The target is a protein from Nitrosomonadales bacteria, annotated as a transporter, and the sequence used here may be just one domain of it.

Target sequence: MGDIKKTASLPSLEGITLEVIVTRLSESMGWEAMAAVVPVRCFTHDPSIKSSLKFLRRTPWARKKVEQLYLQQAQGSVESDFSYRDRH

The binder was a nanobody of 124 residues, numbered straight along the chain rather than by an antibody scheme.

Starting design: QVQLVESGGGLVQAGGSLTLSCVASGRTSSINVMGWFRQAPGKEREFVAAIRLSDGSTNYADSVKGRFTISRDDAKNTVYLQMNSLKPEETAVYYCAASVYPYLYTDEMVYPYWGQGTQVTVSS

The two are predicted to dock like this:
């Protein structure tokens, strides 16, 4: 397991591996919804954690989109429960 | 979301020519690149050609350069693959593929949308 804070990592991804990101996204929203936001074949055809990691590790622009989707999902959930209500 | 339908496949003698067509329908305004892949019996699917619909830029596999030409119609919802000087080893199922990204990648995993394929058979 290398350093998860590589050049593309954001501070808000604090110690979270790409494998954890893809696992959590696939469990929370499902492959079809992931493909709707990031249209790539590994999410539309025989999707799996393994095939997705293989593609995303070699494809930095796609990895960034998936990481951004994860952050949006996590912050949207937290902001729904706290921040949005407090700010509005 | 996006449907791709290939046509134009068939039987041709070595040295002959065929033109394949691929028509995109559905949410076609999001498509940026269309291309062709092929899969010969017992082999992995391989890249053939791609075209960026916005500016007509192309990419070809080395094995087909100078013999194959990819092009698009004015509406940018149909692409063609003109295949000249066909060789028996080019017998394969030819697939149309599409991506919303502007990259002319050879990696099939970039392309989420695929047709069902059209058979091309080149006899010796």
């Amino acid at each position: 397991m290398g350093d998860i804070k590589k050049t593309a990592s954001l501070p808000s991804l604090e110690g979270i591996t790409l494998e954890v990101i893809v696992t959590r996204l696939s469990e929370s929203m499902g492959w079809e919804a992931m493909a709707a936001v990031v249209p790539v074949r590994c999410f539309t055809h025989d999707p799996s954690i393994k095939s997705s990691l293989k593609f995303l590790r070699r494809t930095p622009w796609a990895r960034k989109k998936v990481e951004q989707l994860y952050l949006q999902q996590a912050q949207g959930s937290v902001e729904s429960d706290f921040s949005y209500r407090d700010r509005h | 979301q996006v449907q791709l339908v290939e046509s134009g496949g068939g039987l041709v003698q070595a040295g002959g020519s065929l033109t394949l067509s691929c028509v995109a329908s559905g949410r076609t305004s999001s498509i940026n690149v269309m291309g062709w892949f092929r899969q010969a019996p017992g082999k992995e699917r391989e890249f053939v050609a791609a075209i960026r619909l916005s500016d007509g830029s192309t990419n070809y596999a080395d094995s087909v350069k100078g013999r194959f030409t990819i092009s698009r119609d004015d509406a940018k919802n149909t692409v063609y693959l003109q295949m000249n000087s066909l060789k028996p080893e080019e017998t394969a199922v030819y697939y149309c593929a599409a991506s919303v990204y502007p990259y002319l990648y050879t990696d099939e995993m970039v392309y989420p949308y695929w047709g069902q394929g059209t058979q091309v058979t080149v006899s010796s």

The site on the target combines loop residues V38, P39, V40 and T59 with helical residues R41, C42, T44, F55, R58, W61 and K65, a mix of hydrophobic surface and positive charge. The starting nanobody met it mainly through CDR3. All the structures and binding changes here were computed from predicted interfaces, and none was measured.

The first variant changed Y to P at position 113, where the CDR3 tyrosine only grazed the target's P39. It was a far poorer predicted binder, with no reliable placement on the target. So light a contact hardly explains that, but proline restricts the backbone and may have distorted the base of the loop.

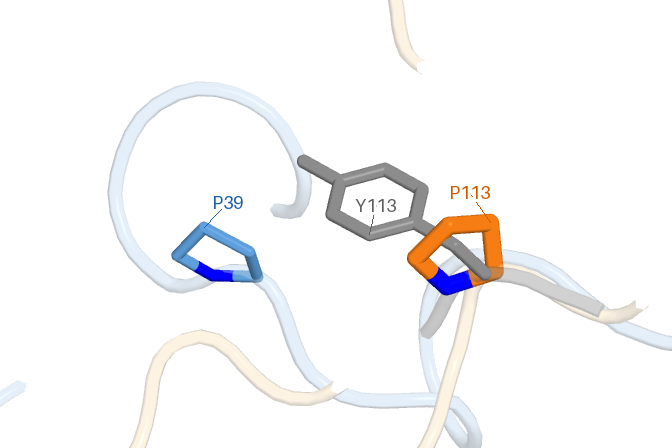
Y to P at position 113, overlaid on the earlier pose near P39, with the old side chain in gray, the new one in orange and target residues in blue. In every panel, a dashed line is a polar contact in that particular model; some don't hold up in repeat predictions, and the text doesn't count them.

Next came Y to R at position 103 with Y to D at position 111. The binder's Y103 rested against the target's W61, while Y111 brushed R41. Computed binding went down sharply, and the pose became uncertain. Losing an aromatic partner for W61 is a plausible cause, though either edit could be responsible.

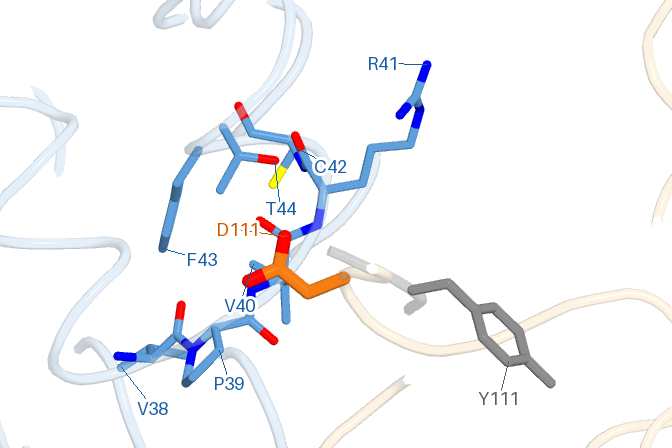
Y to D at position 111, overlaid on the earlier pose beside target residues V38 to T44.

Another pairing changed Y to M at position 103 and D to L at position 107, replacing the ring against W61 and the acid that formed a salt bridge with the target's R58. The result was a large predicted loss, without a dependable pose. Methionine lacks a flat aromatic face and leucine cannot pair with a charge, so both may have contributed.

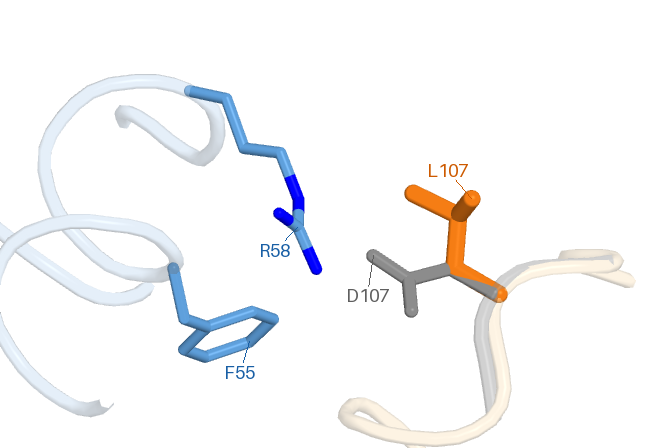
D to L at position 107, overlaid on the earlier pose near the target's F55 and R58.

One variant removed two CDR3 hydroxyls, through Y to F at position 105 and Y to F at position 111. Y105 lay against W61 and hydrogen-bonded to it, and Y111 lightly touched R41. The pair was predicted to be damaging. Both rings kept their contacts, and the binder's Y101 gained a hydrogen bond to the P39 backbone, but the bond from position 105 to W61 disappeared. That may account for the loss, although the edits were not separated.

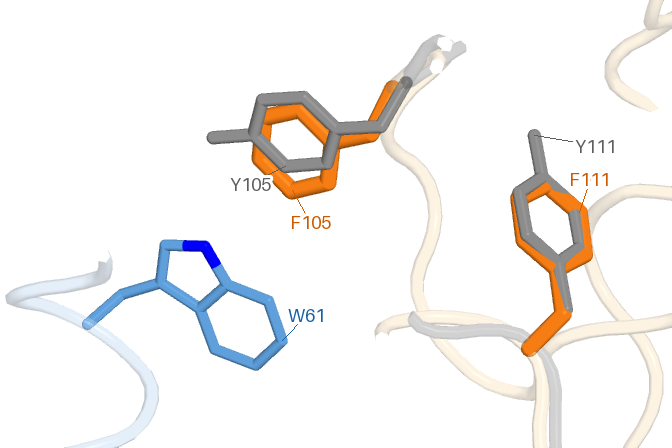
Y to F at positions 105 and 111, with the target's W61.

The edit V to Y at position 100 enlarged a CDR3 side chain that sat against the target's P39. This variant was expected to be a much weaker binder, and it could not be placed with confidence. There may be room here for a compact valine but not for a tyrosine ring.

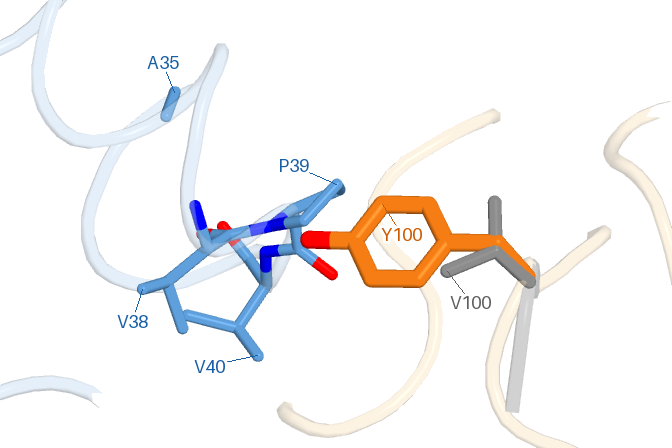
V to Y at position 100, overlaid on the earlier pose near the target's A35, V38, P39 and V40.

Y to L at position 101 was then combined with P to V at position 112. In the binder, Y101 spanned P39, V40, W61 and K65, while P112 leaned on P39 and V40. Computed binding fell steeply, leaving no trustworthy pose. Leucine may be too small to span that surface, and branched valine may fit poorly in place of proline.

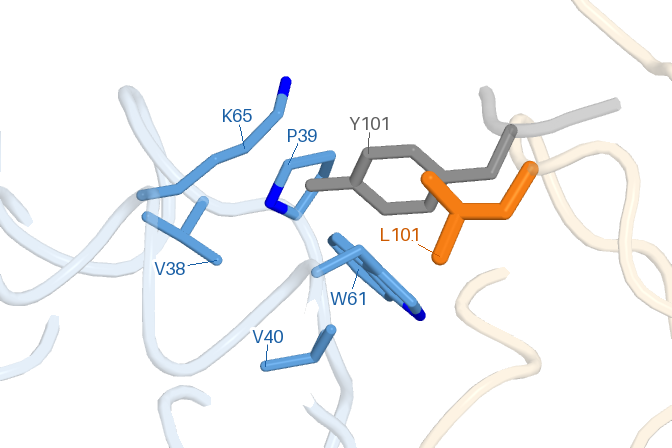
Y to L at position 101, with the target's V38, P39, V40, W61 and K65.

A single edit, P to A at position 112, trimmed that same neighbor of P39 and V40. It was predicted to be tolerated, with about the same result as the starting design, and was not kept. Alanine still reached both residues, suggesting that the proline ring was dispensable.

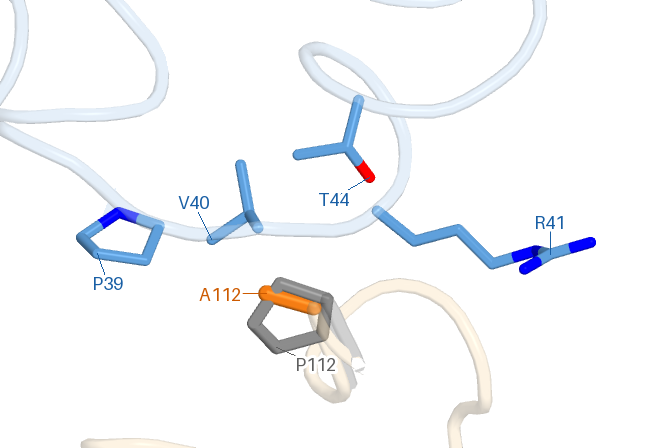
P to A at position 112, with the target's P39, V40, R41 and T44.

In CDR2, S to I at position 57 replaced a serine that had no lasting contact with the target. Computed binding was essentially unchanged, and the starting design stayed in place. Isoleucine found no partner either, probably because this position lies away from the interface.

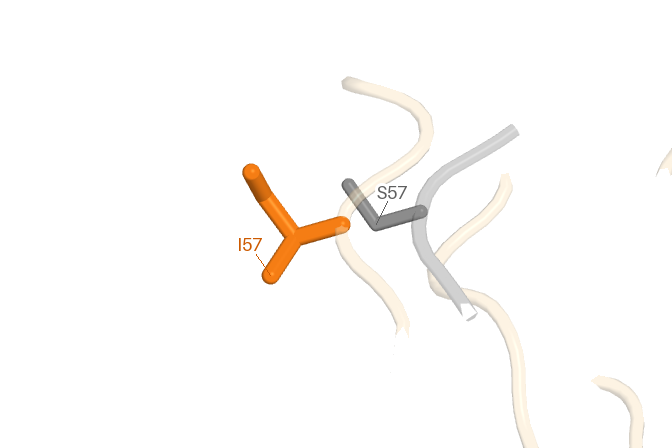
S to I at position 57, with no target residue near enough to draw.

The next variant joined Y to W at position 101 with P to A at position 112. The tyrosine had covered P39, V40, W61 and K65, and the proline had touched P39 and V40. This was a better predicted binder, and it became the best design so far, carrying both edits forward. W101 kept the tyrosine's partners, extended to V38 and hydrogen-bonded to the P39 backbone, while A112 kept the proline's contacts. Since the alanine alone had made little difference, the tryptophan probably supplied the gain, with its broader ring and an NH able to donate a hydrogen bond.

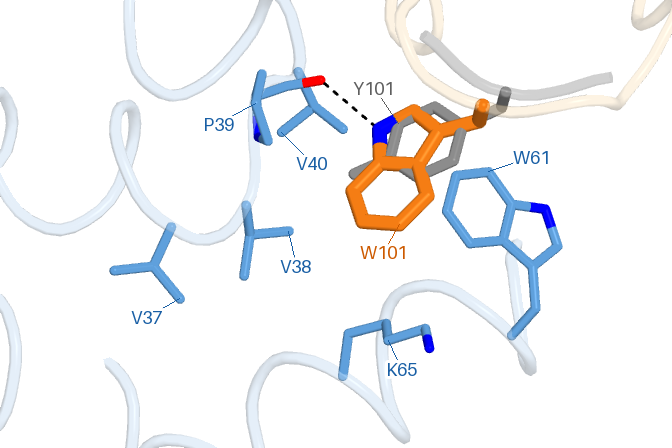
Y to W at position 101, with the target's V37 to V40, W61 and K65.

On that background came W to L at position 101 and M to Q at position 109. Besides the tryptophan's broad contact, this altered a CDR3 methionine that nestled against R41, C42 and F55 and made a backbone-to-backbone hydrogen bond with R41. The combination was predicted to be severely damaging, and no clear pose emerged. One edit shrank a hydrophobic contact and the other made one polar, so either could explain it.

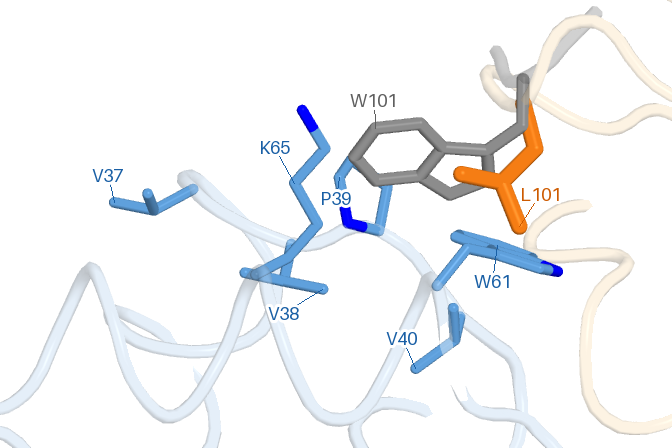
W to L at position 101, overlaid on the earlier pose near the target's V37 to V40, W61 and K65.

D to E at position 107 lengthened the acid that paired with R58 and, in the best design so far, also lay against F55. Computed binding went down a long way. Glutamate kept the salt bridge but lost the F55 contact. Charge alone was apparently not enough, and the shorter aspartate may let the loop sit more snugly.

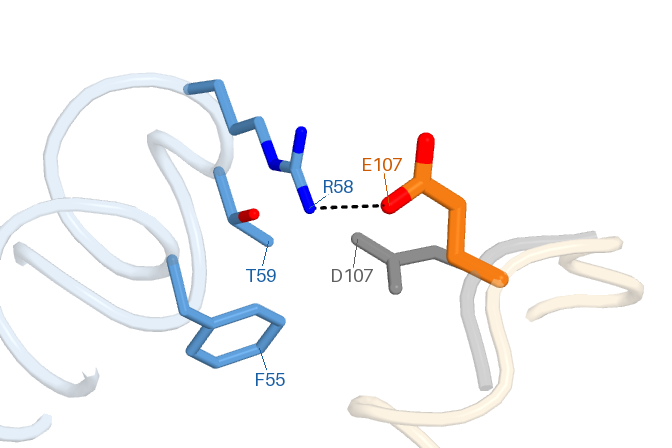
D to E at position 107, with the target's F55, R58 and T59.

With W to R at position 101, a charged side chain replaced the ring stretching from V38, P39 and V40 to W61 and K65. A large predicted loss followed, and the binder's placement became unreliable. Arginine probably suits this mostly hydrophobic patch poorly, and it would bring a positive charge near K65.

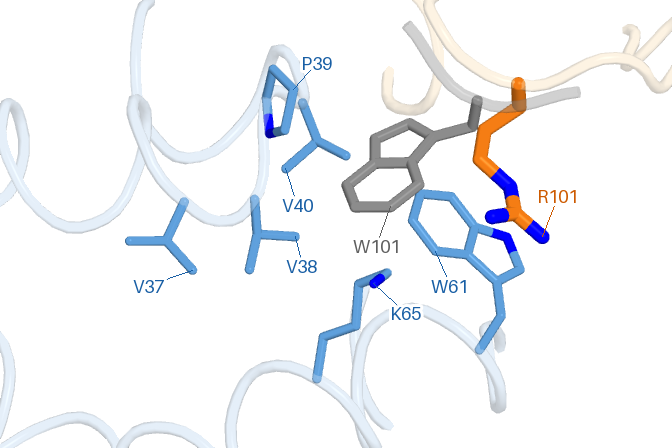
W to R at position 101, with the target's V37 to V40, W61 and K65.

W to F at position 101 put a smaller aromatic ring on the same patch. The variant was expected to be a far weaker binder. Phenylalanine still met P39, V40, W61 and K65, but it neither reached V38 nor bonded to the P39 backbone. The tryptophan's advantage therefore seems to lie in its size and hydrogen-bond donor, beyond simply being aromatic.

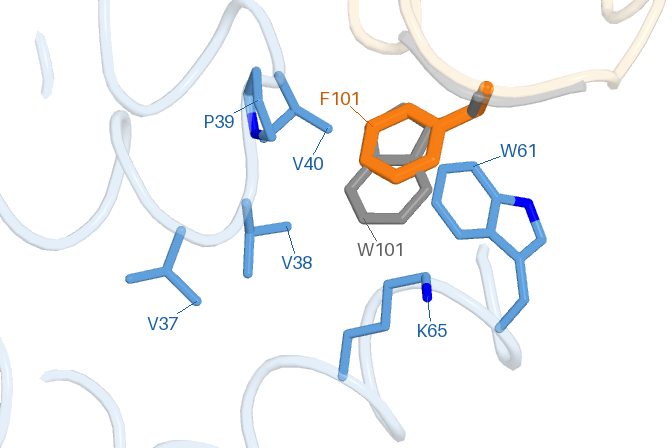
W to F at position 101, with the target's V37 to V40, W61 and K65.

Y to A at position 113 removed the ring that skimmed P39. This made a poorer predicted binder, and alanine held no contact with the target. Given the earlier proline result, the tyrosine may help support CDR3, a role its faint target contact would not reveal.

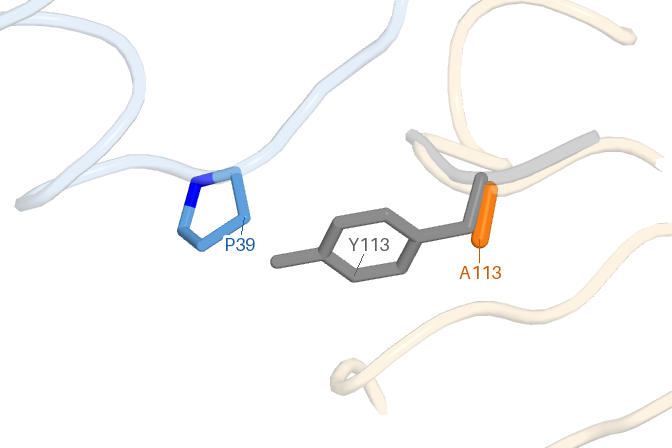
Y to A at position 113, with the target's P39.

L to E at position 104 put an acid in place of a CDR3 leucine that made no consistent target contact. The edit was predicted to be advantageous and joined the best design so far. E104 lay against W61 and hydrogen-bonded to it, plausibly by accepting from the indole NH. Meanwhile, the binder's Y105 stopped resting against W61, and its E108 lost a salt bridge with R41. The new bond, perhaps helped by the site's positive charge, seems to have outweighed those losses.

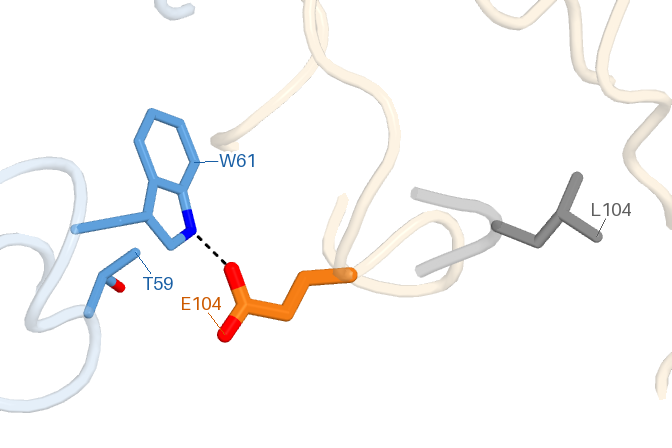
L to E at position 104, with the old binder overlaid on the new pose near the target's T59 and W61.

Back in CDR2, L to W at position 53 was paired with S to I at position 57. Neither original residue engaged the target. Computed binding stayed about level, and the edits were left behind. The larger side chains made no persistent contacts either, so they were probably still out of reach.

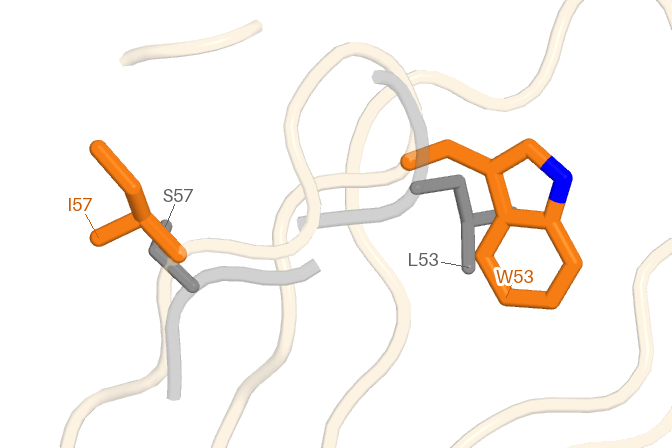
L to W at position 53 and S to I at position 57, with no target residue near enough to draw.

In CDR1, V to I at position 33 added a carbon to another residue with no regular target contact. It brought a predicted gain and was carried forward. Isoleucine also stayed clear of the target, and E104 lost its close packing with W61 while keeping the hydrogen bond. The contacts do not explain the improvement, though better packing within the nanobody is one possibility.

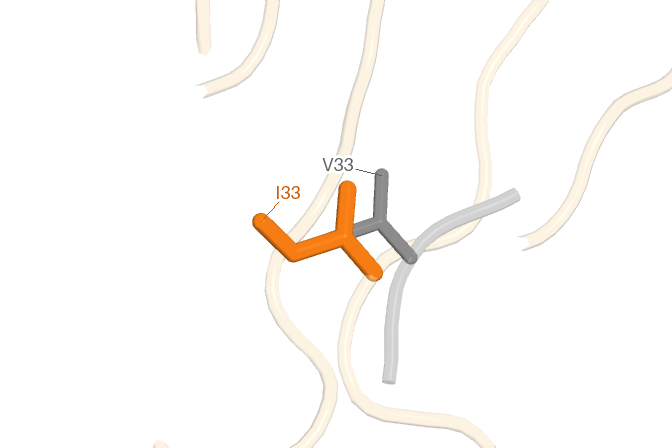
V to I at position 33, with no target residue near enough to draw.

D to T at position 107 removed the charge that paired with R58. The variant was expected to be a weaker binder. Threonine only brushed F55, and the missing salt bridge is the likely cause. Taken with the glutamate result, this suggests that both charge and length matter here.

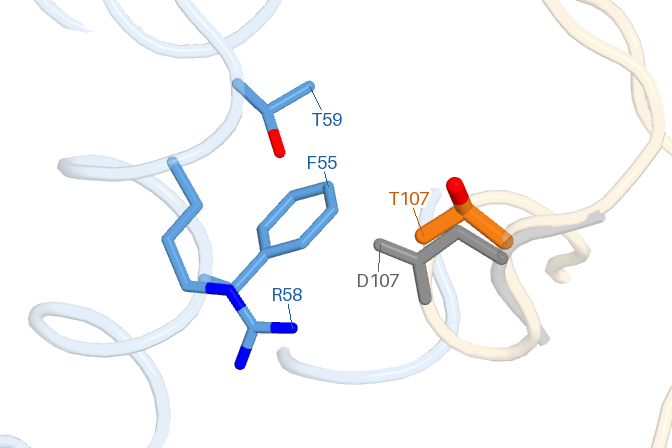
D to T at position 107, with the target's F55, R58 and T59.

A to R at position 112 placed a long, charged side chain where alanine was tucked against P39 and V40. Computed binding dropped heavily, and no convincing pose was found. A spot that accepted proline and alanine may be too cramped for arginine, whose charge could also be repelled by the target's R41.

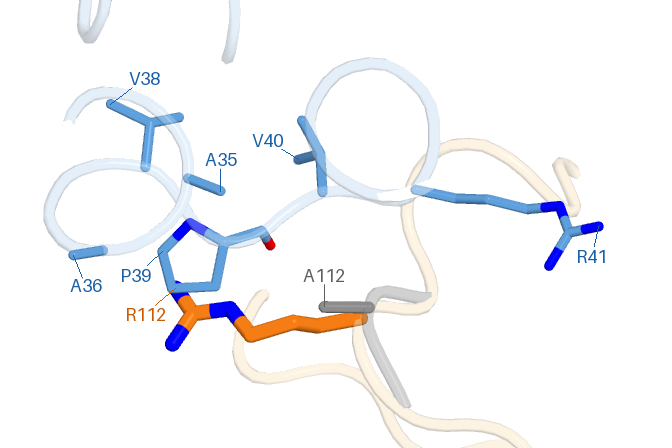
A to R at position 112, overlaid on the earlier pose near the target's A35, A36 and V38 to R41.

The best design overall carried V to I at position 33, Y to W at position 101, L to E at position 104 and P to A at position 112. It was a far better predicted binder than the starting design, with a confidently modelled interface.

Final design: QVQLVESGGGLVQAGGSLTLSCVASGRTSSINIMGWFRQAPGKEREFVAAIRLSDGSTNYADSVKGRFTISRDDAKNTVYLQMNSLKPEETAVYYCAASVWPYEYTDEMVYAYWGQGTQVTVSS

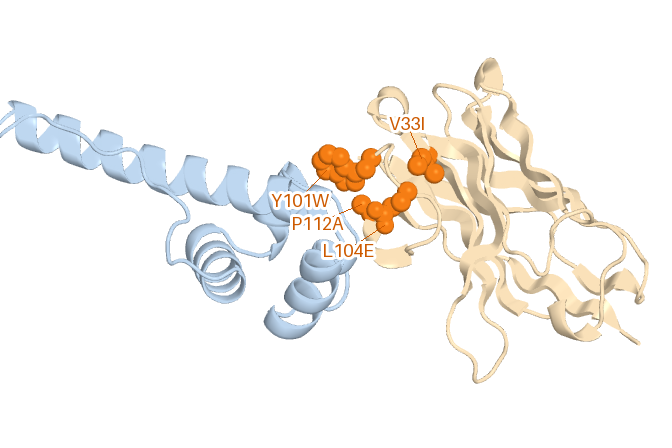
The final complex, with the target in pale blue, the binder in pale orange and the side chains that differ from the start as orange spheres.

For this target, the predictions favor a CDR3 that covers the hydrophobic surface around P39, F55 and W61, with acids placed precisely beside it. In the binder, position 101 did best as tryptophan, which spanned V38, P39, W61 and K65 and bonded to the P39 backbone. Compact side chains, V100 and A112, suited the surface at P39. Glutamate at 104 supplied a hydrogen bond to W61, and aspartate at 107 paired with R58. The binder's Y103, M109, V110 and framework W114 completed the packing against W61, F55, C42 and R41, though none was tested alone. Isoleucine at 33 and tyrosine at 113 were favored for reasons the contacts leave unclear, while the CDR2 edits made little difference.

The predictions argue against bulky residues at 100 or 112, smaller rings or arginine at 101, a longer or uncharged side chain at 107, and proline or alanine at 113.